Researcher: A histidine in a loop of the target, a surface antigen from Thermomonosporaceae, sits among leucine, serine and phenylalanine side chains of our nanobody.

The target is: MHRMIATAVVVSASAALFPAAPATAAASAPKAAPKAAPSVVAAPEVTSAACKKPCNRKIVNDYPYKTSSWHKTDPWNFYRRECVSFAAWRIRQRLGVKFHNHFRGVQWGNAKNWDNAARRARVKVNRTPKVGAIAQWNAGKFGHVAYVARVNRSTVVVEEYNKGGTHRYGTRTIKRSSVQNYIHFF

The starting nanobody is: EVQLVESGGGLVQPGGSLRLSCAASGRTSIIGAMGWFRQAPGQEREFVALILLDSGITDYSDSAKGRFTISRDNAKNTVYLQMNSLKPEDTGVYFCAASGRGGNPFDYWGQGTQVTVSS

Computed backbone of the complex, before any changes:
């Protein structure tokens, strides 16, 4: 019983490794006007077909940028195939919230900042898991976030990207008490 | 380096309208988001509106929703804040701000433009 392998927290350390390193890279590019916004179909993938309740528990890698370069930003101003980009997509697609990297005027940035950002944006933060919540950890250089797909008595099943620096989709069943914060966008 | 210059502030009666402009120059290709913040005397600077430049996604404070509209002209590297139904509590200095891609802080700020709604 007590060996419920909370094997730890291996969870957070390296996954959100990458700082906004490109943010510190000062590009001395010429003054080119930004290109016109592309016809970005992927960004507004909000559809009536979008999975809602009861489908918000579906475990599937339907992330639209799973084969894209992780050196490019998504439409919500997160780097693609990072944990934060996947979480933002789940928030928008499954919860219908118009979330983005500056939601309500607050910098969200690295996953370790999301608990503070949520409080400043008046988004609920607590230790109670719910399907559709964002599990959040501060540990490690950049923290980590994951989407809560299922809640059991003592565990949660999460979906995530870039756990361990892989830039890939993953799922884990973990102790619900191993999550530092649950962020609730609904 | 990015430079932001606001214009369009002024004195207006309650119920009136103003359109603020913010022209960006310099290394504008690094900008991922632009927005407006305001500060009344003795108050903290507060968020008003923003736009993500690549996607066109907009966001508004509760006080701005329904009255203010942020928009962008890509060719001019300019964002606009259309302010309608102005109230005395909208009085303050309005700052344009910009951030780089990837969720950077708002590191670039204009000098501000005064908006006064007198009554």
């Amino acid at each position: 019983m007590h060996r419920m392998i909370a094997t730890a927290v291996v969870v957070s350390a390296s996954a959100a490794l990458f700082p906004a390193a490109p943010a510190t890279a000062a590009a001395s590019a010429p003054k080119a006007a930004p290109k016109a916004a592309p016809s970005v179909v992927a960004a507004p993938e909000v559809t009536s077909a979008a999975c809602k309740k009861p489908c918000n528990r579906k475990i599937v890698n339907d992330y639209p940028y799973k084969t894209s370069s992780w050196h490019k930003t998504d439409p919500w101003n997160f780097y693609r195939r990072e944990c934060v980009s996947f979480a933002a997509w789940r928030i928008r697609q499954r919860l219908g919230v118009k979330f983005h990297n500056h939601f309500r005027g607050v910098q969200w940035g690295n996953a370790k900042n999301w608990d503070n950002a949520a409080r400043r944006a008046r988004v609920k933060v607590n230790r109670t898991p719910k399907v559709g919540a964002i599990a959040q950890w501060n540990a490690g250089k950049f923290g980590h976030v994951a989407y809560v797909a299922r809640v059991n008595r003592s565990t949660v099943v999460v979906e995530e990207y870039n756990k361990g620096g892989t830039h890939r989709y993953g799922t884990r069943t973990i102790k619900r008490s191993s999550v530092q914060n649950y962020i609730h966008f609904f | 380096e990015v430079q932001l210059v606001e214009s369009g502030g002024g004195l207006v009666q309650p119920g009136g309208s103003l359109r603020l402009s913010c022209a960006a120059s310099g290394r504008t290709s690094i900008i991922g988001a632009m927005g407006w913040f305001r500060q009344a005397p003795g108050q903290e600077r507060e968020f008003v509106a923003l736009i993500l430049l690549d996607s066109g996604i907009t966001d508004y404070s509760d006080s701005a929703k329904g009255r203010f509209t942020i928009s962008r002209d890509n060719a001019k590297n300019t964002v606009y804040l259309q302010m309608n139904s102005l109230k005395p509590e909208d009085t303050g200095v309005y700052f344009c701000a910009a951030s780089g891609r990837g969720g950077n802080p708002f590191d670039y700020w204009g000098q501000g433009t005064q908006v006064t709604v007198s009554s």

Modeller: That is the target's H102, numbering each chain sequentially rather than by an antibody scheme. Every structure and outcome here is computed, and none reflects a measured affinity.

Researcher: The first trial pairs G26E in CDR1 with G103A in CDR3. G26 has no steady contact, while G103's backbone hydrogen-bonds to target N77 and Q107.

Modeller: Predicted affinity is much lower. A103 keeps Q107 and meets target G109 but loses N77, and E26 finds no partner. The lost bond may matter, but the replacements cannot be judged separately. The start remains the incumbent, our best so far.

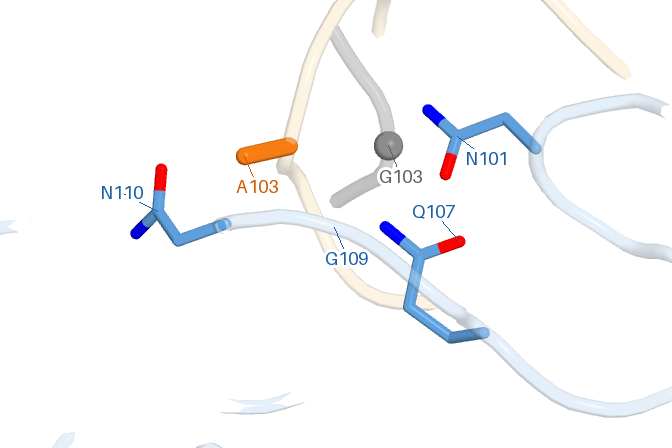
G103A near target Q107 and G109, with the old side chain gray, the new one orange and target residues blue. In every panel, a dashed line is a polar contact in that particular model; some don't hold up in repeat predictions, and the text doesn't count them.

Researcher: What about D54N in CDR2? The aspartate only grazes target P38 and T73.

Modeller: The modelled interaction gets far weaker. N54 hydrogen-bonds to target T73 and the D74 backbone as the pose shifts, so the contacts leave the loss unexplained.

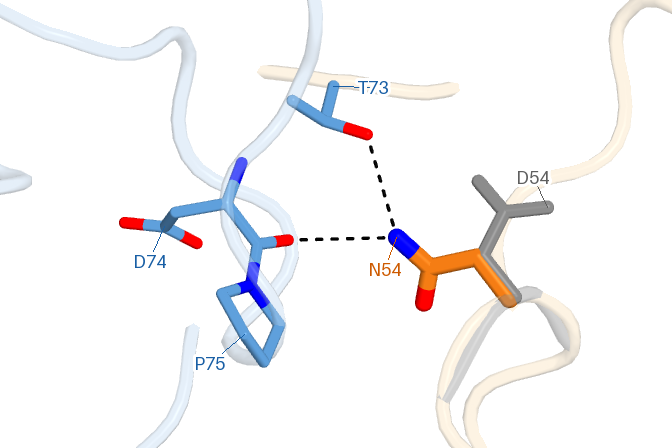
D54N beside target T73, D74 and P75.

Researcher: And P105R, where a CDR3 proline rests against target Q107?

Modeller: It outperforms in silico and becomes the incumbent. R105 still lies against Q107. G103's backbone trades target N77 for N101, while the G100 and R101 backbones gain bonds to target N77 and Y79. Removing the rigid proline probably lets the loop resettle.

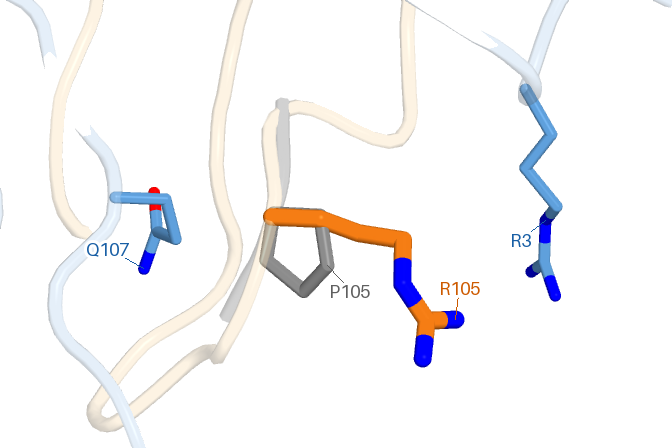
P105R with target R3 and Q107.

Researcher: The binder's G100 now bonds to target N77 through its backbone. How does G100H fare?

Modeller: It is predicted to be neutral, so the incumbent stays. The bond survives, plausibly because it needs no particular side chain.

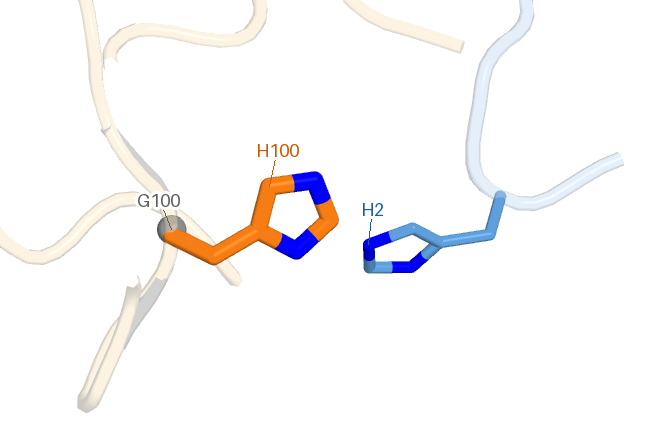
G100H with target H2.

Researcher: F106 in CDR3 leans on target H102. What does F106L do?

Modeller: Predicted affinity is about the same, and F106 stays. Leucine makes no steady contact, suggesting the phenyl ring's packing adds little.

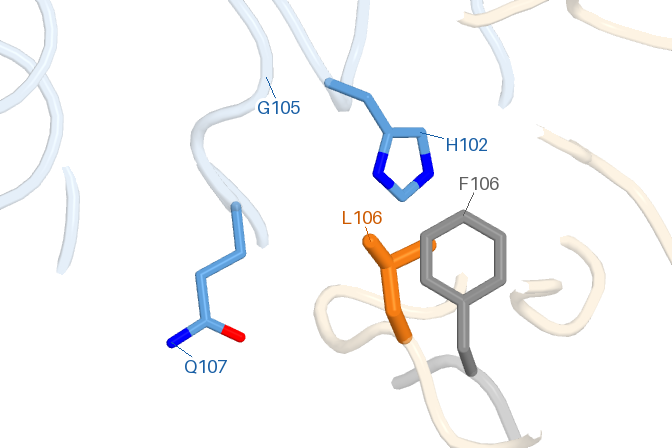
F106L near target H102, G105 and Q107.

Researcher: I57L alters a CDR2 residue that brushes target P75, W76, R92 and H100.

Modeller: That underperforms in silico. Leucine still skims P75, W76 and R92, but not H100. Isoleucine's branching may fit better, though such faint contacts are thin evidence.

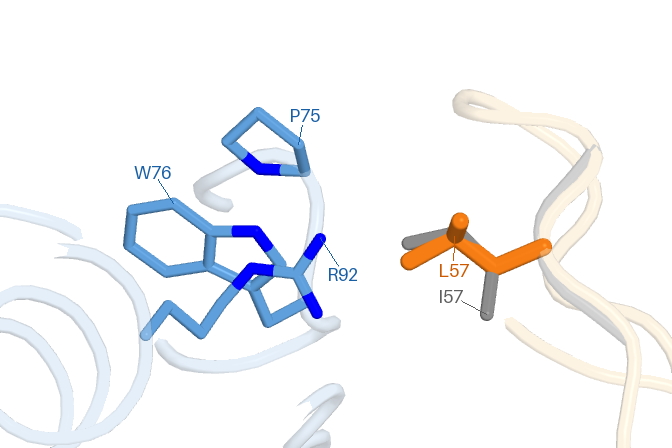
I57L beside target P75, W76 and R92.

Researcher: What of G103Y? The glycine's backbone currently bonds to target N101.

Modeller: The modelled interaction is essentially unchanged, and glycine stays. Y103's backbone bonds to target N77 and H102, and binder N104 gains contacts, while R101 loses target Y79. These may cancel out. Evidently a large side chain can fit here.

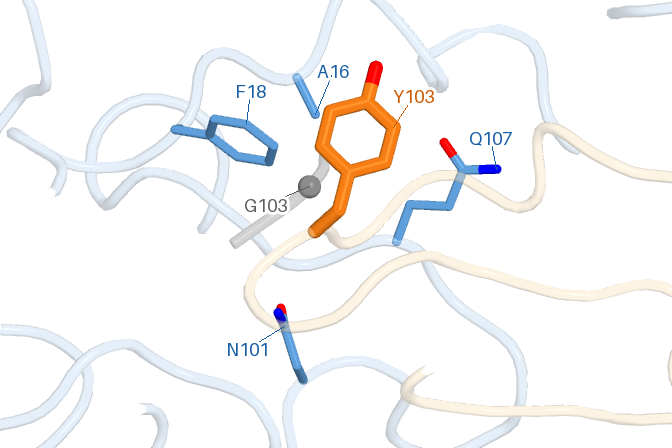
G103Y with target A16, F18, N101 and Q107.

Researcher: Binder G102 in CDR3 has a backbone bond to target N77. What happens with G102S?

Modeller: Predicted affinity is far lower. Serine touches and hydrogen-bonds to target Y79, but the backbone bonds from positions 100 to 102 to N77 and Y79 disappear. A side chain here seems to displace the loop.

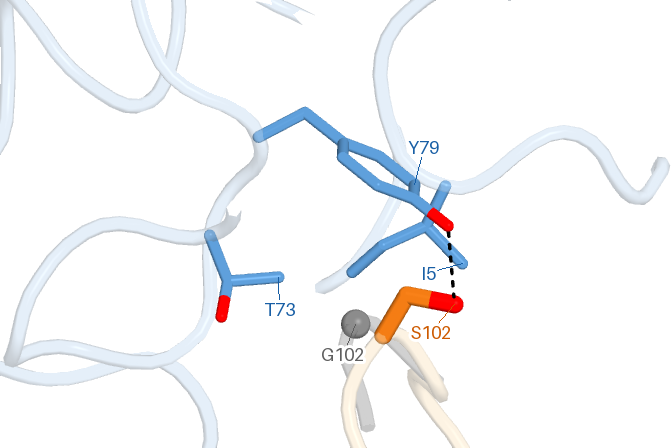
G102S near target T73 and Y79.

Researcher: How about F106Y, adding a hydroxyl to the ring that lies on target H102?

Modeller: The modelled interaction gets stronger, making this the incumbent. Y106 hydrogen-bonds to that histidine, although binder L50 leaves target H100. A polar partner is the likely advantage, since neither phenylalanine nor leucine has a side chain able to make that bond.

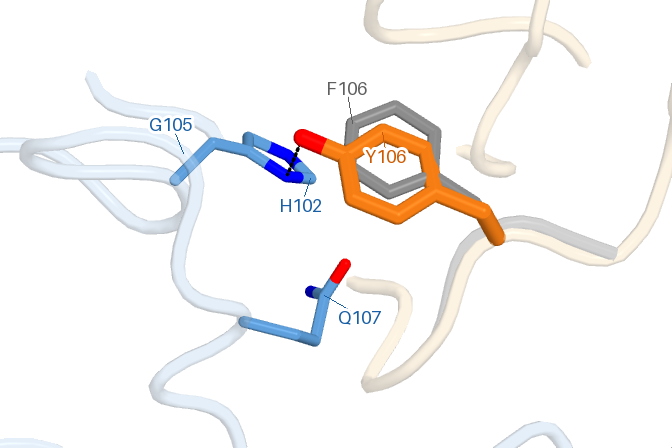
F106Y beside target H102, G105 and Q107.

Researcher: This trial combines I30R in CDR1 with D107N in CDR3. I30 has no steady contact, and D107 just grazes target T24.

Modeller: The pair is predicted to be beneficial, and both are carried forward. Neither new residue holds a steady contact, but Y106 moves from target H102 to rest on G105 and bond to its backbone. The effect may be indirect, and neither replacement can be credited alone.

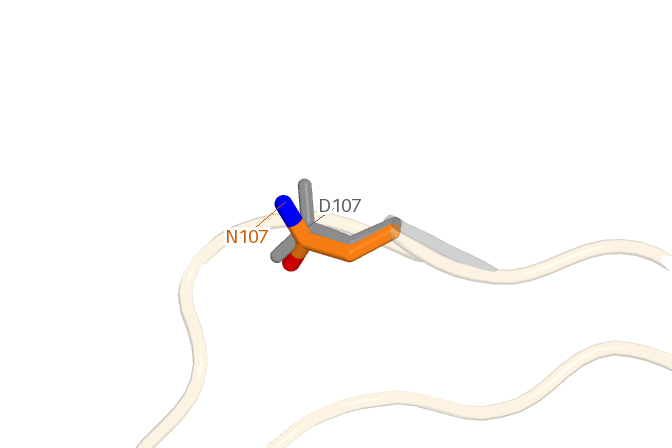
D107N, with no target residue close enough to be drawn.

Researcher: N104 in CDR3 sits against target G109 and bonds to the backbone of N110. What does N104D give?

Modeller: Predicted affinity is lower. Aspartate keeps G109 but loses N110, perhaps because it cannot donate a hydrogen bond as the amide can. Binder G103 also loses target Q107, and Y106 loses target G105.

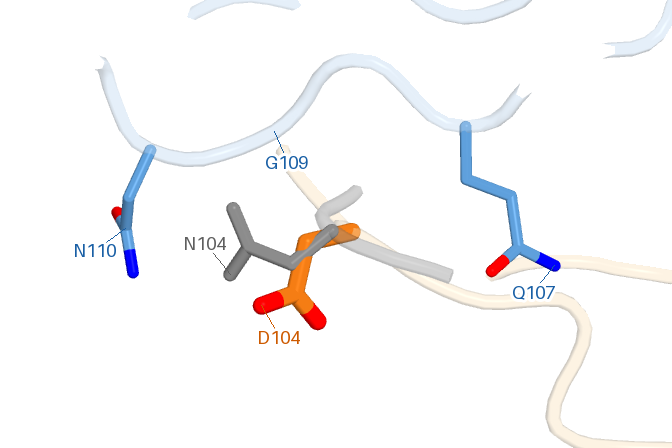
N104D near target Q107, G109 and N110.

Researcher: And G102H, at the binder glycine whose backbone bonds to target N77?

Modeller: It underperforms badly in silico. Like serine, the new histidine contacts and bonds to target Y79, while the backbone bonds of positions 100 to 102 vanish. G103 loses target N101 too. Displacement of the loop is again the likely cause.

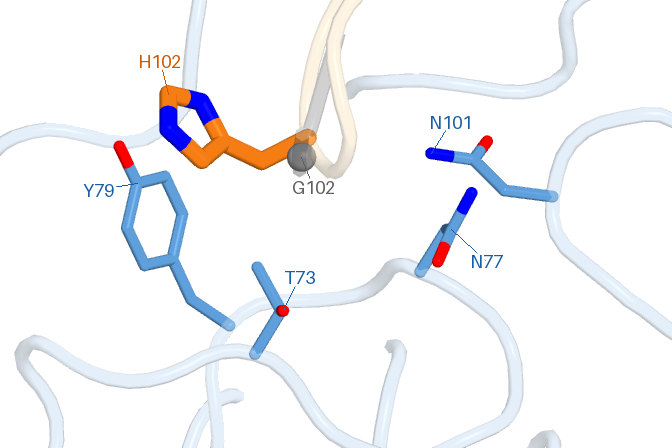
G102H among target T73, N77, Y79 and N101.

Researcher: S99 in CDR3 now hydrogen-bonds to target Q107. How does S99T compare?

Modeller: The modelled interaction gets weaker. Threonine keeps the bond and adds packing against target H102, but N104 leaves target G109 and Y106 leaves target G105. The extra methyl may nudge the loop away.

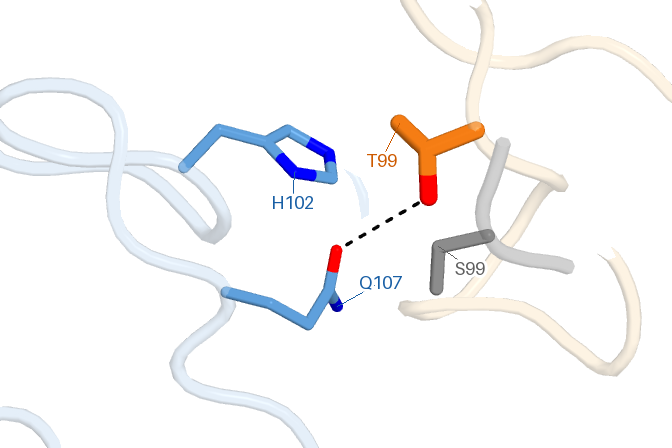
S99T with target H102 and Q107.

Researcher: In the incumbent, A33 of CDR1 nestles against target H102. What about A33Y?

Modeller: It is predicted to be strongly deleterious. No reliable pose emerges, so there are no new contacts to interpret. Tyrosine is probably too bulky for that space.

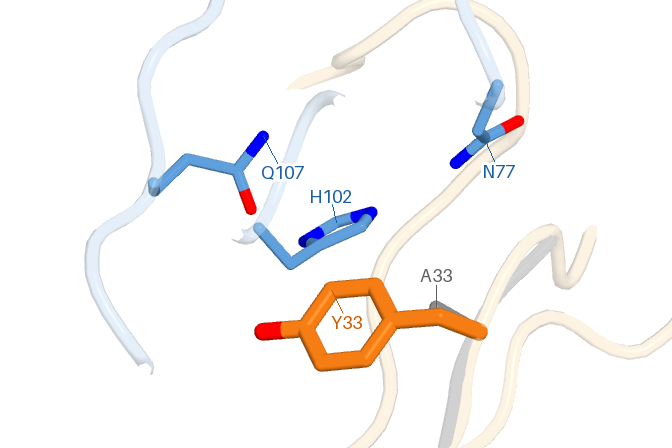
A33Y laid onto the earlier pose, near target N77, H102 and Q107.

Researcher: G102A puts just a methyl on the binder glycine that bonds to target N77.

Modeller: Predicted affinity is lower, though less sharply than with serine or histidine. Alanine meets target Y79, and the same backbone bonds of positions 100 to 102 go. Glycine's lack of a side chain, or its backbone freedom, appears to matter.

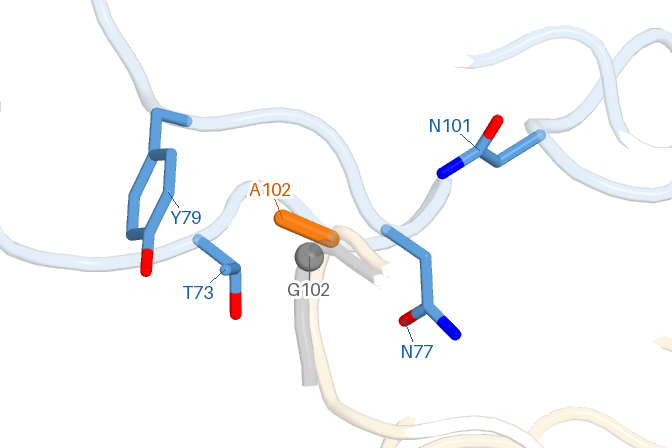
G102A among target T73, N77, Y79 and N101.

Researcher: What about S55H with S99K? S55 in CDR2 touches target P75 and bonds to its backbone, and S99 bonds to target Q107.

Modeller: Together they underperform severely in silico, and the binder cannot be placed with confidence. Both replace a small serine with something bulky, so crowding is plausible, but either could be responsible.

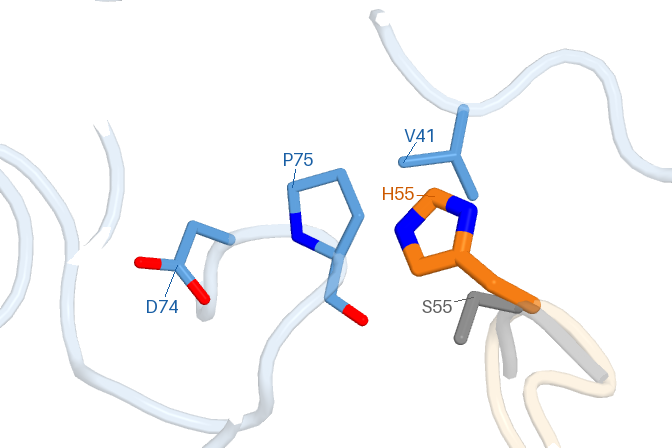
S55H laid onto the earlier pose, near target V41, D74 and P75.

Researcher: Which design comes out best overall?

Modeller: The one carrying I30R, P105R, F106Y and D107N. It far outperforms the start in silico, and its predicted interface is confident.

Its sequence is: EVQLVESGGGLVQPGGSLRLSCAASGRTSRIGAMGWFRQAPGQEREFVALILLDSGITDYSDSAKGRFTISRDNAKNTVYLQMNSLKPEDTGVYFCAASGRGGNRYNYWGQGTQVTVSS

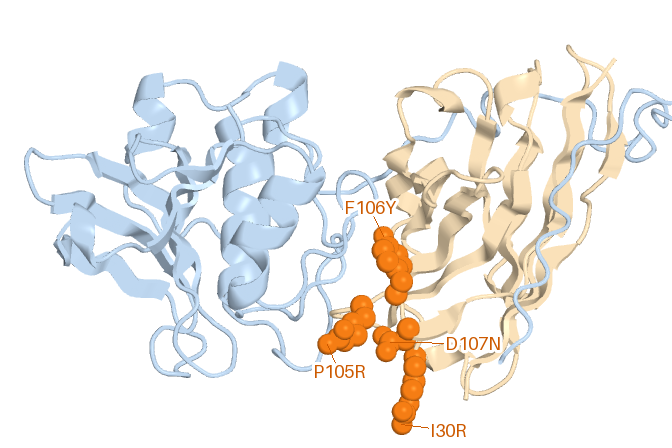
The final complex, with the target pale blue, the binder pale orange and the changed side chains as orange spheres.

Researcher: So what does this target want from a binder?

Modeller: The predictions favor a CDR3 whose backbone, from positions 100 to 103, bonds to target N77, Y79, N101 and Q107. That goes with glycine at 102, whereas 100 tolerates histidine and 103 tyrosine. They also favor serine at 99 facing target Q107, asparagine at 104 for target N110, arginine over proline at 105, and tyrosine at 106 by target G105.

Outside CDR3, small A33 joins the hydrophobic L50 and L52 against target H102. Binder S55 holds target P75, D59 bonds to target H100 and the R104 backbone, and F47 covers target R104 and G105. Of these, F47, L50, L52 and D59 remain unvaried, so their best side chains are unknown.

The predictions argue against a side chain at binder position 102, bulk at 33, aspartate at 104, and even the conservative D54N, I57L and S99T. A new side-chain contact is a poor bargain when it costs the loop its backbone bonds.